# Antibody variants against a bacterial pyridoxamine 5'-phosphate oxidase N-terminal domain-containing protein

Target sequence: MNEIYDFLKNAGTFYLATVNGNEPEVRPFGAVAVFEGKLYIVTNNKKEVYKQMKENHTIAISGMSKGKWIRVKGQVEEDTRREARVAMMEENTVSLSKMYTVDDNLMTVFKFVNGSGTVYSFTEEPVTFLF

Starting Fv, with heavy chain (HC) and light chain (LC) each numbered sequentially: VH: QVQLQQSGPRLVRPSQTLSLTCAISGDSVSVGTGVWSWIRQSPSRGLEWLGRTQYNPGWYDDYAVSVKSRITVNPDTSRNQFTLQLNSVTPEDTALYYCARSDIADEGSDWIFDYWGQGTLVTVSS VL: QSALTQPASVSGSPGQSITISCTGTSSDVGYGDYVSWYQQHPDKAPKVLLYEVDDRISGVSSRFSGSKSGNTASLTISGLQAEDQADYHCSSATKNGQIVFGGGTKLTVL

Predicted complex (target, then binder):
Amino acid sequence: MNEIYDFLKNAGTFYLATVNGNEPEVRPFGAVAVFEGKLYIVTNNKKEVYKQMKENHTIAISGMSKGKWIRVKGQVEEDTRREARVAMMEENTVSLSKMYTVDDNLMTVFKFVNGSGTVYSFTEEPVTFLF
Amino acid sequence: QVQLQQSGPRLVRPSQTLSLTCAISGDSVSVGTGVWSWIRQSPSRGLEWLGRTQYNPGWYDDYAVSVKSRITVNPDTSRNQFTLQLNSVTPEDTALYYCARSDIADEGSDWIFDYWGQGTLVTVSS
Amino acid sequence: QSALTQPASVSGSPGQSITISCTGTSSDVGYGDYVSWYQQHPDKAPKVLLYEVDDRISGVSSRFSGSKSGNTASLTISGLQAEDQADYHCSSATKNGQIVFGGGTKLTVL
Repeated sequence: MNEIYDFLKNAGTFYLATVNGNEPEVRPFGAVAVFEGKLYIVTNNKKEVYKQMKENHTIAISGMSKGKWIRVKGQVEEDTRREARVAMMEENTVSLSKMYTVDDNLMTVFKFVNGSGTVYSFTEEPVTFLF
Repeated sequence: QVQLQQSGPRLVRPSQTLSLTCAISGDSVSVGTGVWSWIRQSPSRGLEWLGRTQYNPGWYDDYAVSVKSRITVNPDTSRNQFTLQLNSVTPEDTALYYCARSDIADEGSDWIFDYWGQGTLVTVSS
Repeated sequence: QSALTQPASVSGSPGQSITISCTGTSSDVGYGDYVSWYQQHPDKAPKVLLYEVDDRISGVSSRFSGSKSGNTASLTISGLQAEDQADYHCSSATKNGQIVFGGGTKLTVL
């Protein structure tokens, strides 16, 4: 799990795919955190991606770093506890603090509850990490 | 705290290249999720976004249609800065130029300019 | 000319509410909910107040509110105060992956 976090942190921008009915949707994301040994992502409760993840918890992520790429897939759940939002904010203050506060009833965080990430390159065998 | 400090000449002759620099402190031009833009302001046009650069493995540049043939926005990772180059300027390019930051923390935030430089008034005249 | 239309000026008295409009097209203001509002005091850079139509930047007073209907977004300032005297600019992302601004509105507090 830490290896997945490190890869996404180093990638900066990564791409998060959701299911909307029978259709895939994908968009850029950029903030991650580790809290209680789990990987977290952030969005707000007005966005379509929030609604889609609440309806279907299955997501995928792809990102690139230093000539390698990662494929992540798994299930996510919203964590409604204040301390989870605080952990996300503290790790990503520059990115988030102008737009969100942890008590604004807008900021939401989701944690991976299961899944895996596989790191690929052109020169080495793929390596898979579990959540 | 993120701060953006601009530098560059204030007078440019027509047909020459306008060059401005934006130095970044409290963030990295190449690490993280920052998006680095140039925006100008004139009485006749108000605020006008010109272009941006972003690291997203490799550098991605995006330019306003109105200046696309004349503009380059270049990152400089060794100095933690980014520059504007606007070629073949005319008096219509006279404006107050700003650098600005946005962030792609989640979908859509990359057009929210949360930090701005101090501004540089550039006059284009003979 | 600016891509989005704002009134050139508005005025109000302390304690009143005022509304500044920002009119675009179905390709920008009407395309999505990517409207932002900026406050600019004299000789200062703009400062973002609202994003995504009605979300306030951290620390911005609830006296500032936003709305959108069709191709027109609005900024409302209630309980007007002397320090609200400034220029106000709207912006919108476009369906072609660009961003456009309004021409700006000078607010005078009488």

All structures and binding outcomes here were computed predictions, not measurements.

## Variant 1: HC G to I at position 26

HC G26, in CDR-H1, only grazed target V94. The swap was disfavored by the calculation. Isoleucine made no firmer contact, while HC V2 and T33 lost packing and other contacts formed, suggesting an unhelpful loop shift.

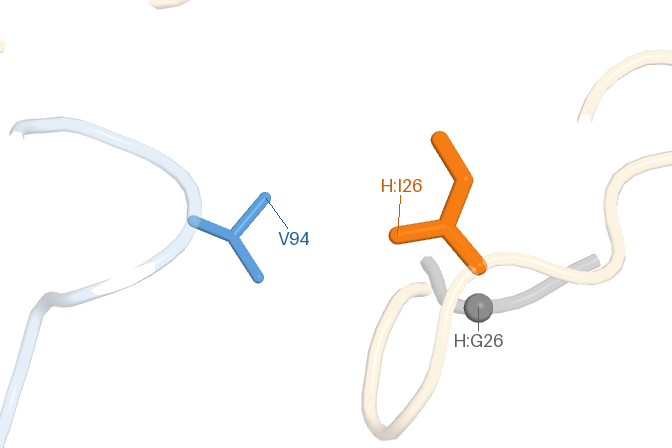
HC G to I at position 26 near V94, with the old residue gray, the new orange and the target blue. In every panel, a dashed line is a polar contact in that particular model; the description keeps to bonds found in a majority of the models.

## Variant 2: HC T to Q at position 33, Y to D at 115; LC I to E at 57

HC T33 touched target G12, G30 and S95, while HC Y115 and LC I57 lay against target K98. Together the swaps were predicted to diminish binding. HC Q33 and LC E57 added hydrogen bonds to the target backbone, and HC D115 formed a salt bridge with K98. Packing lost by HC V2 and I104 may have outweighed these gains.

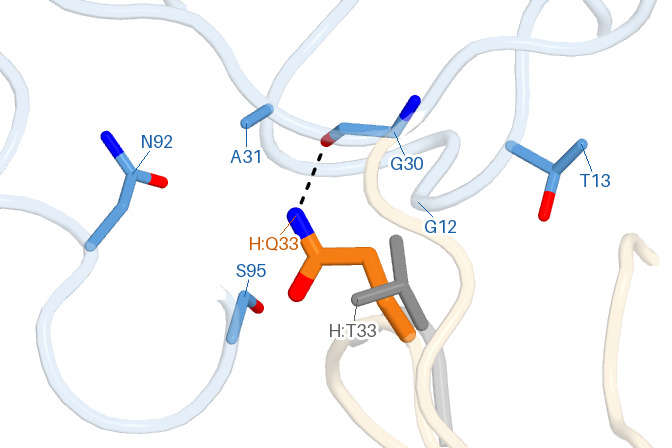
HC T to Q at position 33, with target G12, G30 and S95.

## Variant 3: HC I to Y at position 112; LC E to Y at 52, D to Y at 54

HC I112 brushed target M99, and in CDR-L2, LC E52 and D54 formed salt bridges with target K47 and K46, respectively. The tyrosines were predicted to be harmful. HC Y112 packed against M99 and LC Y52 against K47, but LC Y54 found no stable partner. Losing both salt bridges was the likely cost.

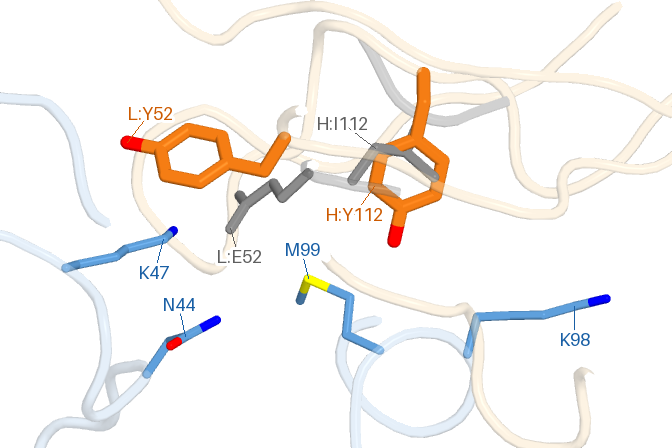
LC E to Y at position 52 and HC I to Y at 112, with target K47 and M99.

## Variant 4: LC D to N at position 55

LC D55 formed a salt bridge with target K46 and rested against target L106. The swap was predicted to boost binding and entered the working design. Asparagine kept the packing and hydrogen-bonded to K46. With LC D54 already pairing with that lysine, a neutral amide may have better suited the nonpolar L106.

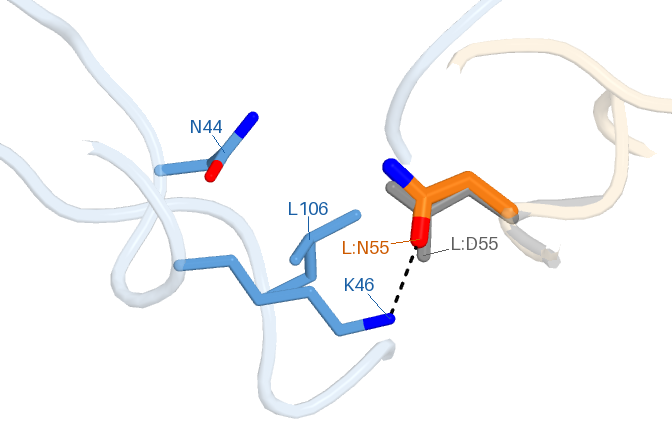
LC D to N at position 55, with target K46 and L106.

## Variant 5: HC P to G at position 57, A to I at 105

HC P57, in CDR-H2, lay against target M64, and HC A105, in CDR-H3, shared a backbone hydrogen bond with target G30. The calculation favored the pair, and both were kept. HC I105 retained that bond and reached target S95, L96 and M99, while HC G57 only skimmed M64. Added hydrophobic burial plausibly helped, though neither swap was tested alone.

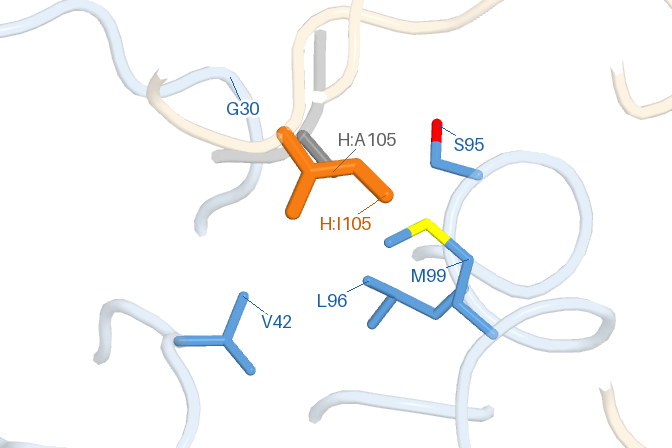
HC A to I at position 105, with target G30, S95, L96 and M99.

## Variant 6: HC D to G at position 27, I to F at 104; LC S to Y at 58

HC D27 grazed target V94, HC I104 packed against target T13 and P28, and LC S58 hydrogen-bonded to the target backbone at S97, K98 and Y100. The swaps were predicted to be harmless but brought no gain and were dropped. HC F104 kept the packing, HC G27 lost contact, and LC Y58 traded side-chain hydrogen bonds for contact with target T101. Gains and losses apparently balanced.

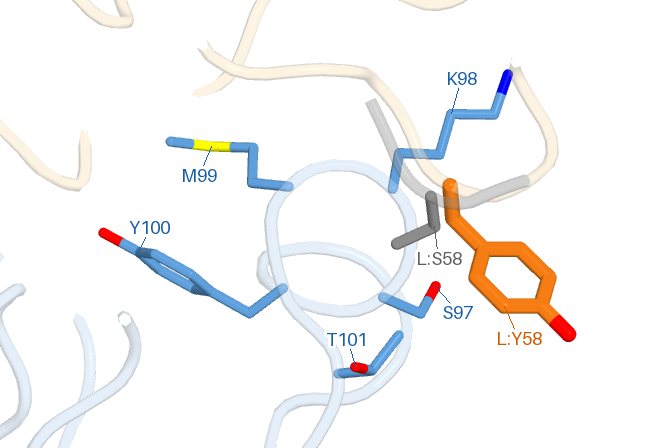
LC S to Y at position 58, with target S97 through T101.

## Variant 7: HC T to N at position 33, N to S at 56; LC N to D at 55

HC T33 contacted target G12, G30 and S95; HC N56, target T13 and Y15; and LC N55, target K46 and L106. This combination was disfavored by the calculation. HC N33 and S56 hydrogen-bonded to the target backbone instead of S95 and Y15. LC D55 regained its salt bridge but lost L106, and undoing that earlier helpful swap probably contributed.

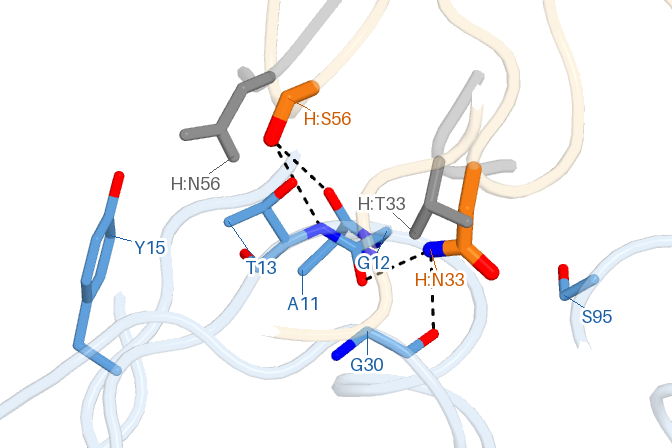
HC T to N at position 33 and N to S at 56, with target G12, T13 and G30.

## Variant 8: HC I to Y at position 105, E to A at 107, Y to D at 115

HC I105 packed against target S95, L96 and M99, HC E107 engaged target R27, P28 and K47, and HC Y115 touched target K98. Predicted binding diminished sharply. HC Y105 exchanged S95 for target Y100, HC A107 lost the backbone bond to P28, and HC D115 paired with K98. Tyrosine may have fitted poorly, or removing an acid near R27 may have hurt, but the effects could not be separated.

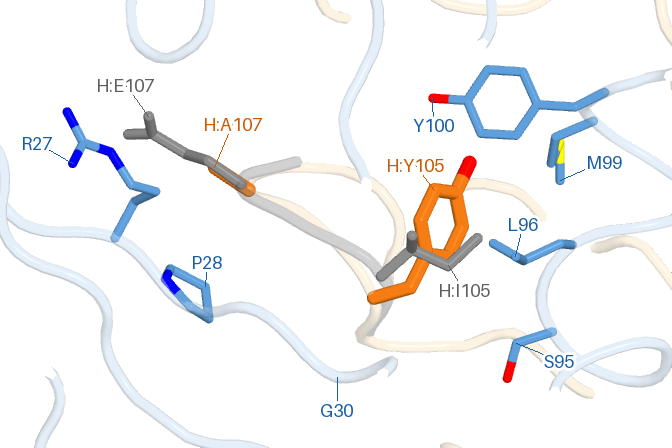
HC I to Y at position 105 and E to A at 107, with target R27, L96 and M99.

## Variant 9: HC R to V at position 101, I to S at 104, E to Q at 107

HC R101 lightly touched target V94 and S95, HC I104 covered target T13 and P28, and HC E107 met target R27, P28 and K47. These CDR-H3 swaps were predicted to be very harmful. The antibody could not be placed reliably, leaving no contacts to explain the result.

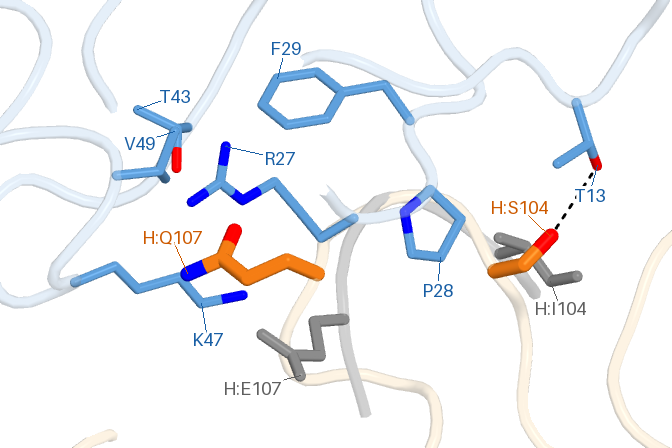
HC I to S at position 104 and E to Q at 107, with target T13, R27 and P28.

## Variant 10: HC R to Y at position 101

HC R101 made only glancing contact with target V94 and S95. The calculation strongly disfavored this swap. Tyrosine held no stable contact, and HC T33 and D103 lost their hydrogen bonds to S95. Arginine may have supported the loops' shape, which would also fit variant 9.

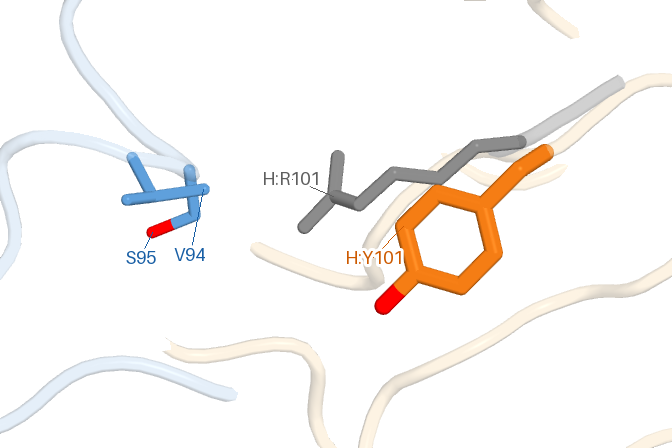
HC R to Y at position 101, with target V94 and S95.

## Variant 11: HC Y to G at position 60, D to F at 103, D to L at 114

HC Y60 had no lasting target contact, HC D103 hydrogen-bonded to target S95, and HC D114 contacted target K98. The swaps were predicted to be helpful, and all joined the working design. HC F103 packed against target V94 and S95 and HC L114 against target K98 and M99, while HC G60 stayed off the interface. This partly hydrophobic helix probably suited nonpolar side chains better than acids, though no single swap could be credited.

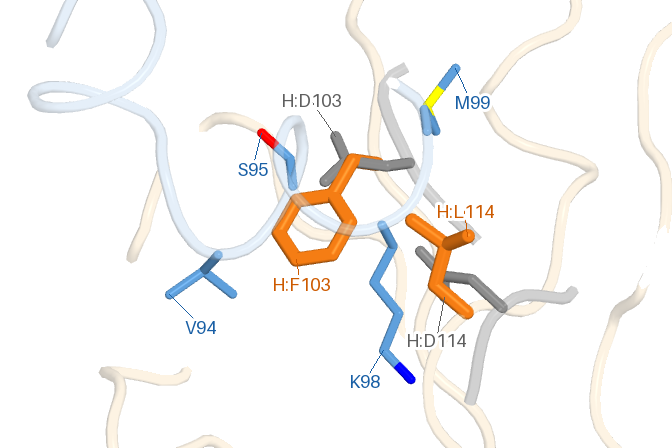
HC D to F at position 103 and D to L at 114, with target V94, S95, K98 and M99.

## Variant 12: HC T to N at position 33, N to S at 56; LC I to P at 57

HC T33 now touched only target G12 and G30, HC N56 contacted target T13 and Y15, and LC I57 rested on target K98. The set was predicted to boost binding and was carried forward. HC N33 added a hydrogen bond to G30's backbone, but HC S56 and LC P57 made only faint contacts, so the gain was not fully explained. Unlike in variant 7, LC N55 stayed and HC T33 had no bond to target S95 left to lose; either difference, or the proline, may have mattered.

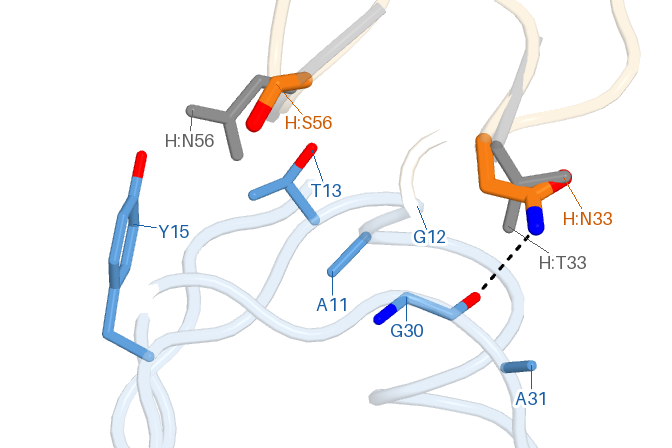
HC T to N at position 33 and N to S at 56, with target T13, Y15 and G30.

## Variant 13: HC N to D at position 33, F to L at 103, I to L at 104

HC N33 met target G12 and G30, HC F103 covered target V94 and S95, and HC I104 touched target T13 and F29. The calculation heavily disfavored the variant. HC D33 left the glycines for S95 and HC L103 lost V94, although HC L104 added target P28. HC V2 and Y115 also lost their packing against V94, so uncovering that valine was one plausible cause.

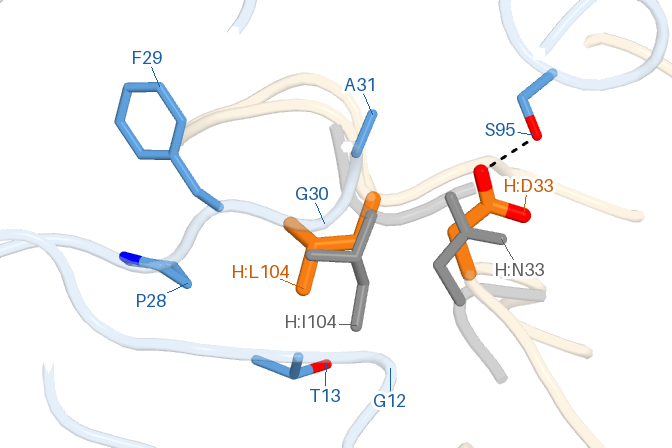
HC N to D at position 33 and I to L at 104, with target T13, F29, G30 and S95.

## Variant 14: HC N to H at position 33, L to T at 114; LC R to S at 56

HC N33 sat against target G12 and G30, HC L114 packed against target K98 and M99, and LC R56 brushed M99. Predicted binding was essentially unchanged, and the working design stood. HC H33 contacted target G30, A31 and S95, HC T114 kept only K98, and LC S56 still grazed M99. The histidine's new contacts perhaps offset the lost packing.

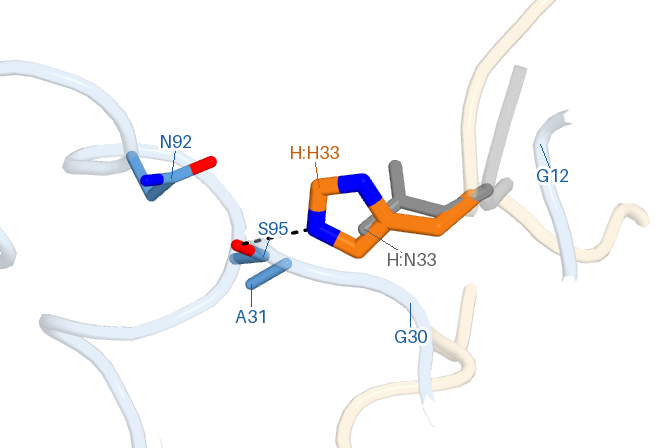
HC N to H at position 33, with target G30, A31 and S95.

## The final design and what this target wanted

Variant 12 was the best overall, predicted to bind far better than the start. It carried HC N33, S56, G57, G60, F103, I105 and L114, plus LC N55 and P57.

Final sequence: VH: QVQLQQSGPRLVRPSQTLSLTCAISGDSVSVGNGVWSWIRQSPSRGLEWLGRTQYSGGWGDDYAVSVKSRITVNPDTSRNQFTLQLNSVTPEDTALYYCARSFIIDEGSDWIFLYWGQGTLVTVSS VL: QSALTQPASVSGSPGQSITISCTGTSSDVGYGDYVSWYQQHPDKAPKVLLYEVDNRPSGVSSRFSGSKSGNTASLTISGLQAEDQADYHCSSATKNGQIVFGGGTKLTVL

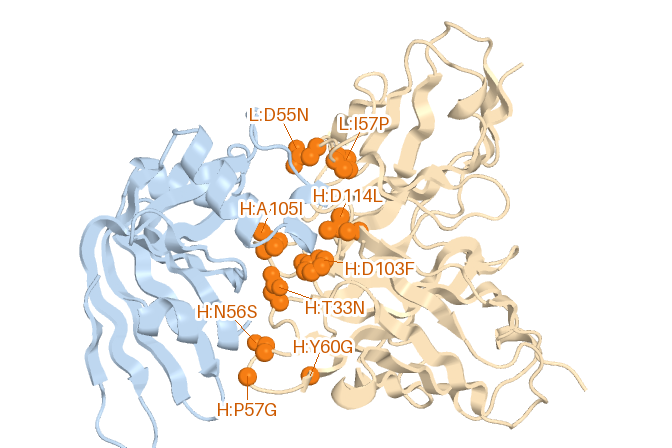
The final complex, with the target pale blue, the binder pale orange and side chains changed from the start as orange spheres.

The predictions favored nonpolar CDR-H3 side chains, HC F103, I105 and L114, along the target helix from V94 to M99, with HC Y115 and LC Y51 alongside. Around target T13 and R27 to G30, they favored hydrophobic bulk at HC 104, backbone hydrogen bonds from HC 105 and 107, and a neutral polar residue such as asparagine at HC 33. Target K46 and K47 were best met by the acids HC D106, LC E52 and LC D54, beside a neutral LC N55.

The calculation argued most directly against isoleucine at HC 26 and against replacing HC R101. From grouped swaps, it also cautioned against tyrosine at HC 105, LC 52 or LC 54, aspartate at HC 33 or 115, and the loss of HC E107.